# Reading a nanobody interface with a PepSY domain, one mutation at a time

The target is a PepSY domain-containing protein from Ciceribacter, possibly just one domain of it: MKKTFIASIFALSALGAVAHAEESTSCDVAKDKWMAEDALKAKLTGEGMEVRKIKVENGCYEVYGIDAKGGKVEALYNPETGEQAGTAGAD

The starting binder is a 113-residue nanobody: QVQLVESGGGLVQPGRSLRLSCAASGYTISGHLMAWYRQAPGKQRELVASISFIGITYYADSVKGRFTISRDNGKNTVYLQMNSLKPEDTAVYYCNVPADDYWGQGTQVTVSS

Co-folded model of the target and the binder:
Amino acid sequence: MKKTFIASIFALSALGAVAHAEESTSCDVAKDKWMAEDALKAKLTGEGMEVRKIKVENGCYEVYGIDAKGGKVEALYNPETGEQAGTAGAD
Amino acid sequence: QVQLVESGGGLVQPGRSLRLSCAASGYTISGHLMAWYRQAPGKQRELVASISFIGITYYADSVKGRFTISRDNGKNTVYLQMNSLKPEDTAVYYCNVPADDYWGQGTQVTVSS
């Protein structure tokens, strides 16, 4: 009786937590449309940015660097267009 | 130890020119954006000009067309050519590495009759 597989409780923990994963802002770009990371770096460098790091964050490129005015940048970029989509750290 | 040493400041009459230099030691500038700031008495420090590691420049509106930023990576040095100087250009001028927050000691520029 007490060995009944409480599999139902275990299955329930499969979980609204996964469905509840908080989707922050994303760029909604299919992966086959993404420009290469090096292409984004070259674009931003040609606009005067000192690019320090690029990573993937919530379906966007997140760029860390120094803008042409010497300001620190942490912002999201659309991986298809290479245009700024928003600022990081809003969450 | 990182040092940024500004030089070339002085007292000049309006309409004259000065060339500032910023020599870096203990830090290689070739991969970094470099900037000049200035601070006038009683005012906030303001960006004057910047130059990216590939030579893309930015100028504050108040100096555009009169000032030219340049760099010589082989000498590890950044320059600010200041032409047509005005009394409102009077300030301490600072060299800056924004990426790592390094600042020079500053050089005084005074433009007055």

The site runs from target helix residues T45 to E47, through a loop to strand residues E50 and R52, and also takes in the I66 to K72 hairpin. Numbering is sequential along each chain, with no antibody scheme. All structures and binding outcomes here come from computation, not experiment.

Each trial mutates the best design so far and is compared with it. A mutation carries forward only if it improves predicted binding.

## L33I

Can isoleucine stand in for leucine in CDR1? The mutation is predicted to be very harmful. Both residues hydrogen-bond to target E50 through their backbone and touch I66, but isoleucine trades side-chain contact with target A68 for E50. Binder I54 also loses target T45. Branching nearer the backbone probably fits this spot poorly.

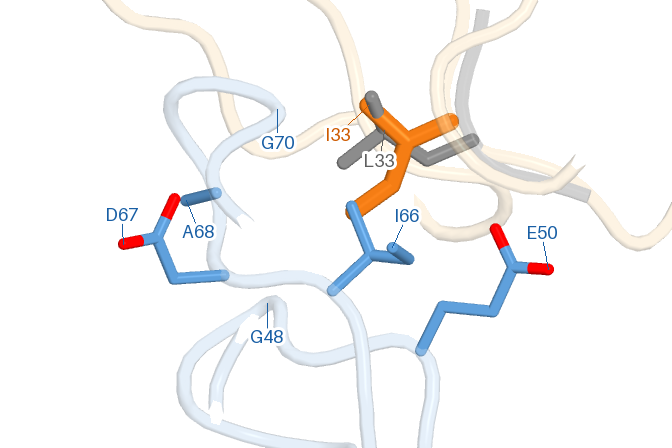
L33I near target E50, I66 and A68, with the old side chain gray, the new one orange and target residues blue. In every panel, a dashed line is a polar contact in that particular model; the discussion ignores those that don't recur across predictions.

## D101N

What happens when this CDR3 aspartate loses its charge? Predicted binding is reduced. D101 forms a salt bridge with target K72, whereas the similarly sized asparagine finds no lasting contact, suggesting that the charge matters.

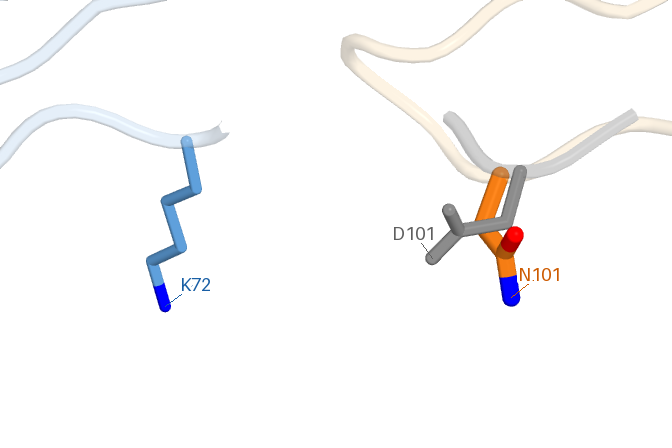
D101N beside target K72.

## S52Y

How does tyrosine fare at this CDR2 position? Predicted binding is sharply reduced. Serine rests against target G48, and the tyrosine variant has no reliable modelled placement. The ring may be too large so close to the target's backbone.

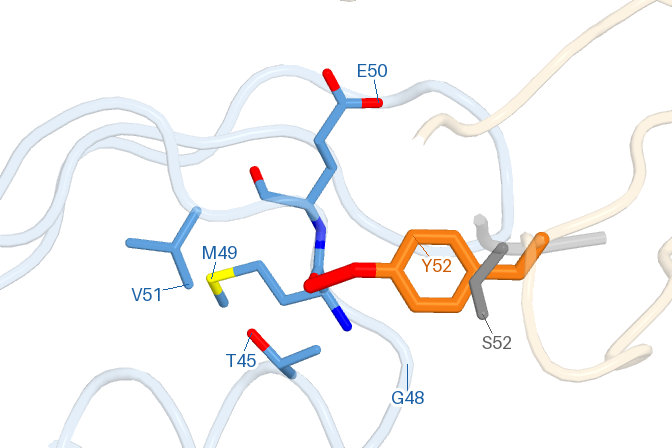
S52Y with target T45 and G48 to V51.

## S50Y

What about tyrosine at the start of CDR2? It is predicted to be very harmful. Serine hydrogen-bonds to the backbone of target A68, while the variant's binding position is uncertain. Tyrosine also has a hydroxyl, but probably holds it too far out.

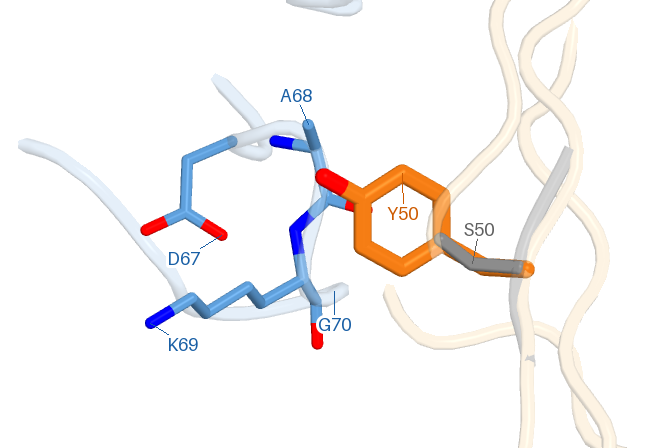
S50Y laid onto the earlier design's pose, with target D67 to G70.

## S50T

And threonine at the same position? This is predicted to be helpful, and S50T joins the best design so far. Threonine keeps the hydrogen bond to target A68 and adds contact with K69. Its extra methyl group plausibly fills space while leaving the hydroxyl in reach.

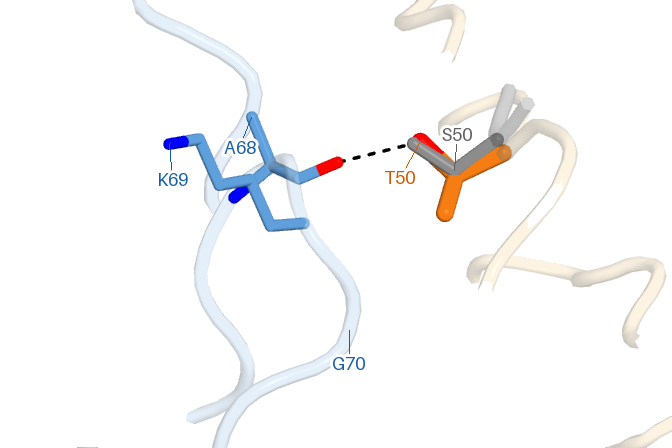
S50T beside target A68, K69 and G70.

## T50P

Can proline replace the new threonine? Predicted binding is greatly reduced. Proline still touches target K69 but cannot donate the hydrogen bond to A68, a likely cause. Other contacts shift too: binder L33 gains target G70 and F53 gains M49 and E50, while binder L47, S52 and I54 lose their partners.

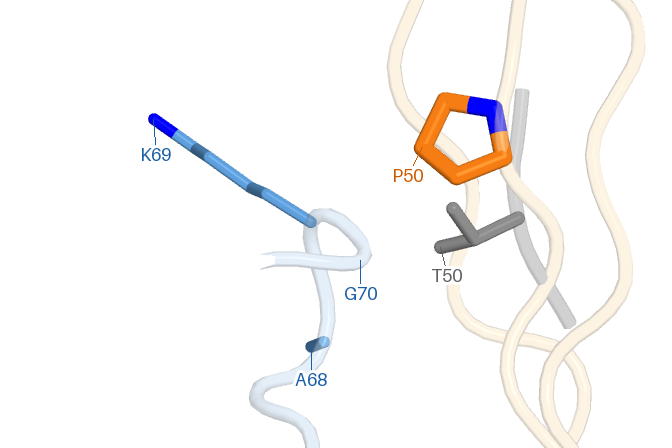
T50P beside target A68, K69 and G70.

## Y58R

What does arginine do at the far end of CDR2? The change is predicted to be strongly harmful. Tyrosine lies against target K69, and the arginine variant cannot be placed with confidence. An aromatic ring suits lysine's long side chain, whereas another positive charge may repel it.

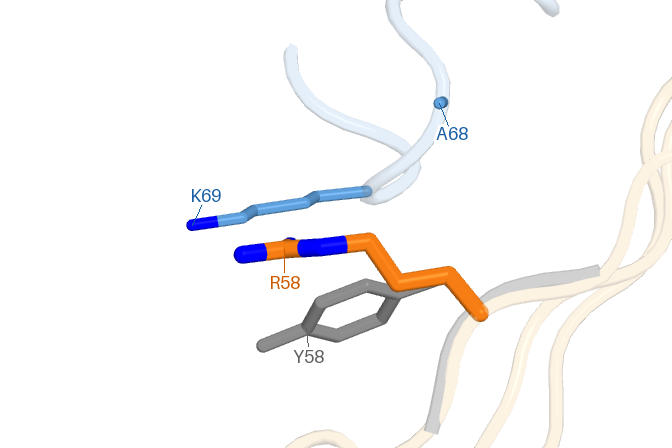
Y58R laid onto the earlier design's pose, with target A68 and K69.

## P98W

How does CDR3 respond to tryptophan? Predicted binding is heavily reduced. Proline sits against target G70, but no dependable complex emerges with tryptophan. The swap may both crowd the hairpin and loosen a loop that proline stiffens.

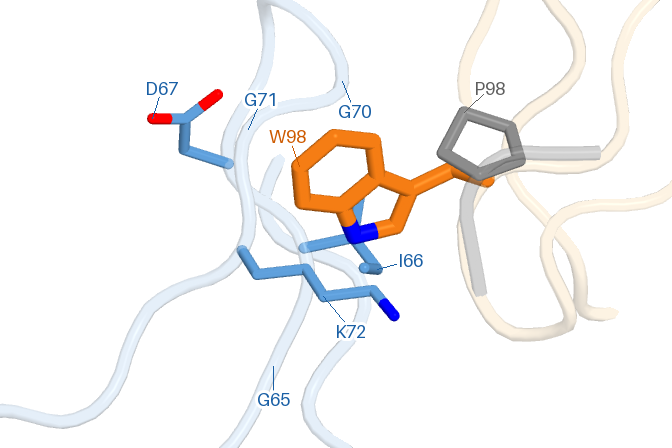
P98W laid onto the earlier design's pose, with target G65 to D67 and G70 to K72.

## F53Y

Does adding a hydroxyl to this CDR2 ring matter? It is predicted to be harmless but no improvement, so phenylalanine stays. Tyrosine keeps the contact with target T45, adds a hydrogen bond to it and reaches E50. The new bond may only repay the cost of displacing water.

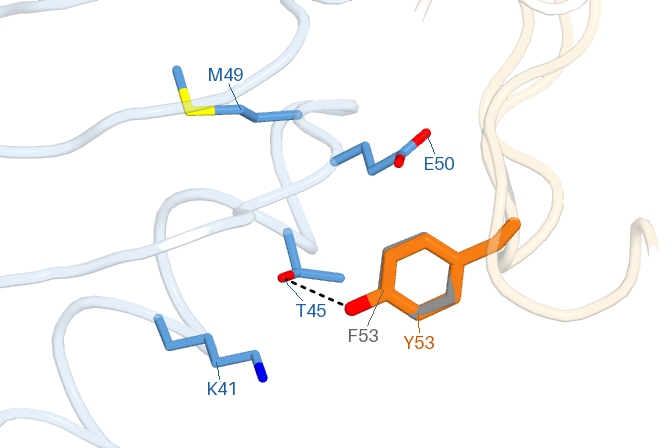
F53Y with target K41, T45, M49 and E50, the old binder laid onto the new pose.

## I56S

Can serine take over from this CDR2 isoleucine? The mutation is predicted to be very harmful. Isoleucine covers target G46 and G48, while serine holds no stable contact. Binder S52 also loses G48, though F53 gains E50. Glycines leave backbone exposed, which a larger nonpolar side chain probably covers better.

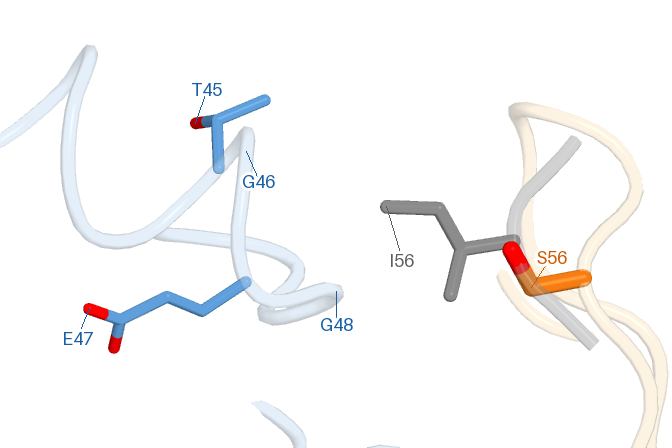
I56S beside target T45 to G48.

## Y58S

What if position 58 becomes small and neutral? Predicted binding is again severely reduced. Tyrosine's contact with target K69 gives way to an uncertain placement. Serine brings no repelling charge, so losing the ring may be the problem it shares with arginine.

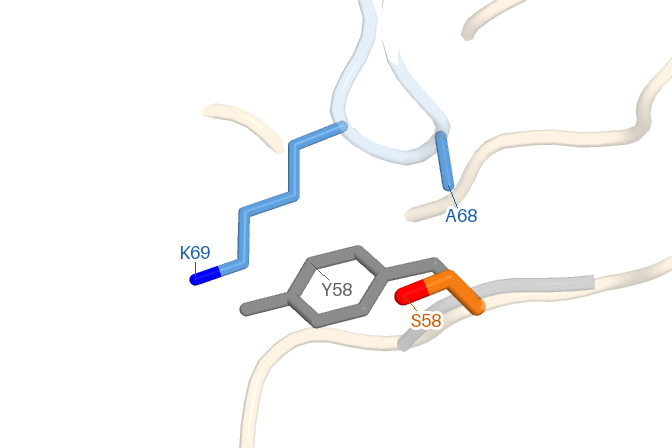
Y58S laid onto the earlier design's pose, with target A68 and K69.

## A99G

What comes of removing a methyl group in CDR3? Predicted binding is reduced. Glycine preserves the backbone hydrogen bond to target R52 but loses alanine's contact with I66. That small nonpolar patch seems to count, and added flexibility may also hurt.

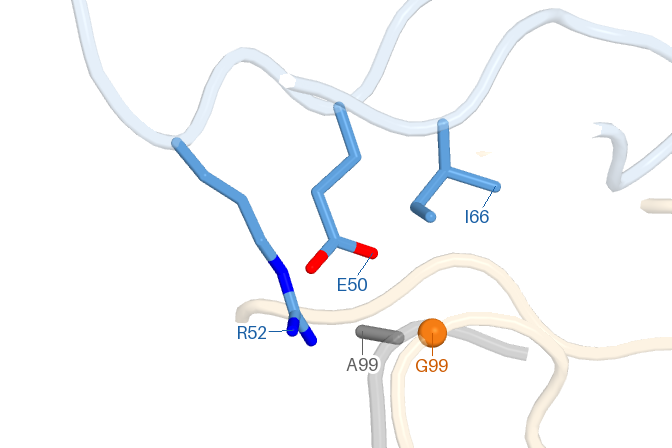
A99G with target E50, R52 and I66.

## P98N

How does asparagine do at position 98? It is predicted to be highly harmful. Proline meets target G70, whereas this variant has no trustworthy bound arrangement. Asparagine is much smaller than tryptophan, so bulk alone is unlikely to explain both results.

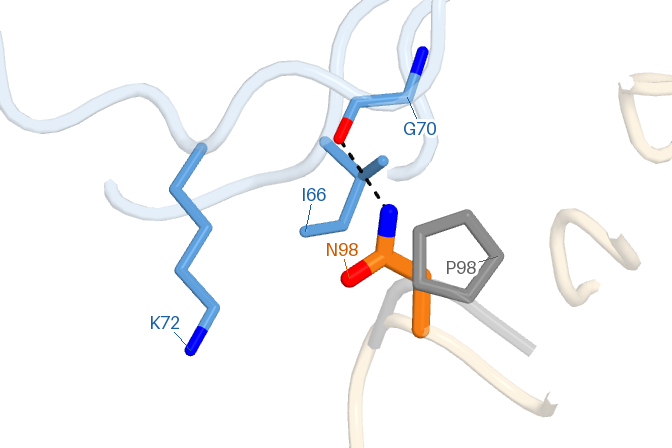
P98N with target I66, G70 and K72.

## F53L

What happens with leucine instead of the ring at position 53? Predicted binding is improved, and F53L joins S50T in the best design so far. Phenylalanine leans on target T45, while leucine leans on E50. The contacts don't explain the gain, since tyrosine also reaches E50 without benefit.

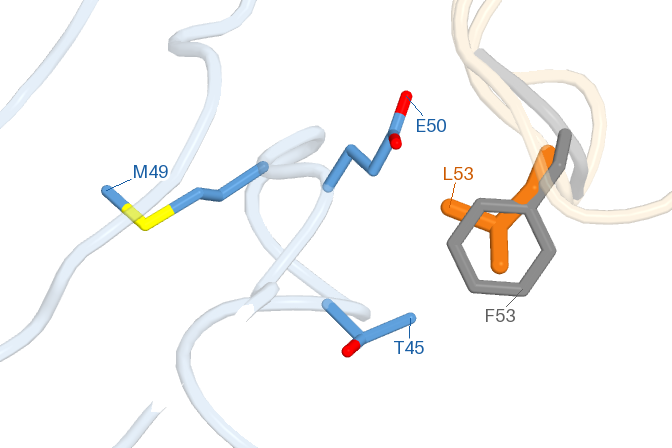
F53L with target T45, M49 and E50.

## P98N alongside L53

Does asparagine behave differently in the updated design? Predicted binding is once more greatly reduced. Here proline touches target I66 and G70, and asparagine exchanges both contacts for a hydrogen bond to G70's backbone. That bond apparently cannot replace proline's compact, rigid fit.

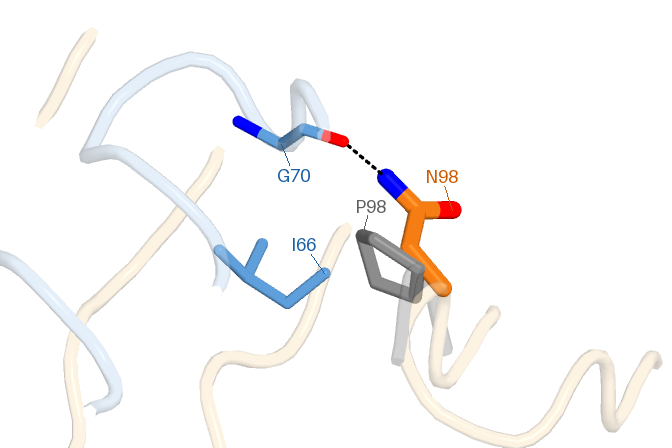
P98N with target I66 and G70.

## L33F

What does an aromatic ring do at position 33? Phenylalanine is predicted to be very harmful. It keeps leucine's backbone bond to target E50 and contacts with I66 and A68, and spreads onto G48, M49, E50 and D67. Binder I54 also gains target G46. Taken with isoleucine, this suggests that leucine's shape matters more than touching more residues.

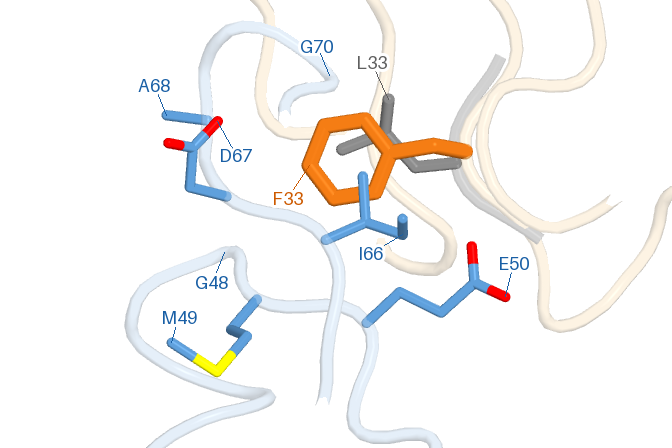
L33F among target G48 to E50, I66 to A68 and G70.

## A99F

And phenylalanine at position 99? Predicted binding is sharply reduced. Like alanine in this design, it touches target R52 and I66, and it adds G65, but the backbone hydrogen bond to R52 disappears. The ring may push the loop out of reach.

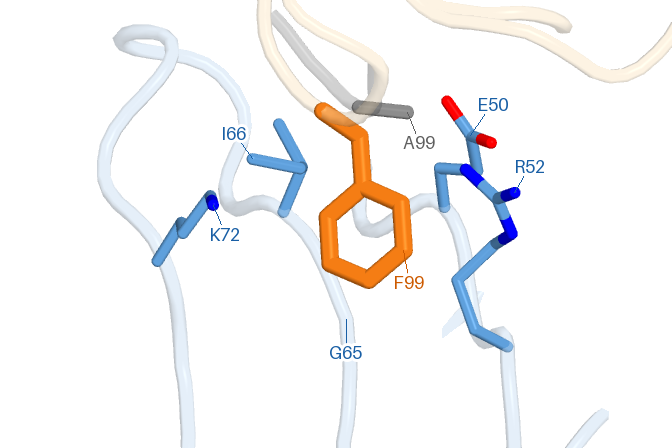
A99F with target E50, R52, G65, I66 and K72.

## G31D

What does a negative charge do here in CDR1? Predicted binding is essentially unchanged, so glycine stays. Both residues only graze target E50, probably leaving the position too peripheral for the charge to matter.

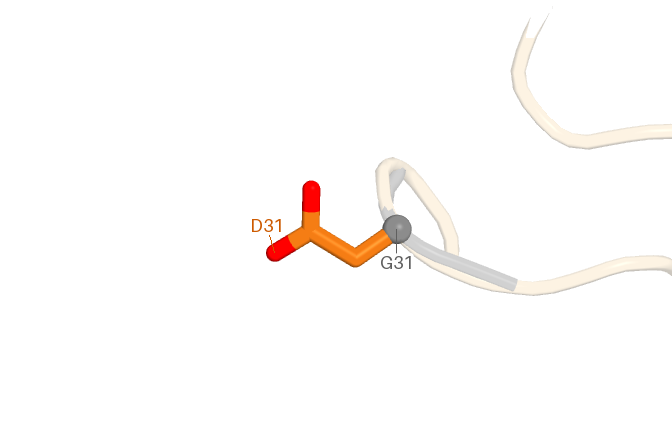
G31D, with no target residue close enough to draw.

## What this target wants

The best design overall carries S50T and F53L and is predicted to bind better than the start, with a confidently modelled interface: QVQLVESGGGLVQPGRSLRLSCAASGYTISGHLMAWYRQAPGKQRELVATISLIGITYYADSVKGRFTISRDNGKNTVYLQMNSLKPEDTAVYYCNVPADDYWGQGTQVTVSS

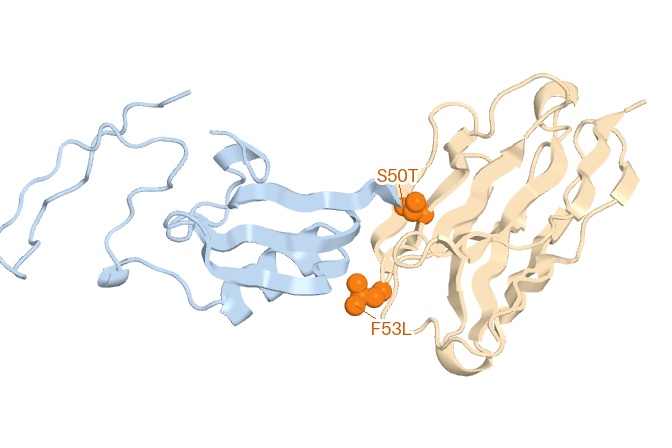
The final complex, with the target pale blue, the binder pale orange and the changed side chains as orange spheres.

The predictions favor a close fit around the target's hairpin. Binder position 33 prefers leucine against target I66 and A68. Position 50 wants a small hydroxyl-bearing residue, ideally threonine, bonded to A68's backbone, and 58 wants tyrosine against K69. In CDR3, they favor proline at 98 and alanine at 99, whose backbone bonds to target R52.

Near the target's helix, they favor a small residue at binder position 52, nonpolar isoleucine at 56 and leucine at 53. Binder H32 bonds to target E50, L47 touches K69 and I54 touches T45, but these go untested. Aspartate beats asparagine at 101, although the final model's salt bridge links binder D100 to target R52 rather than D101 to K72.

The predictions argue against large rings at 33, 50, 52, 98 and 99, against proline at 50, and against trimming 56, 58 or 99. Extra contacts or a new hydrogen bond do not by themselves improve predicted binding.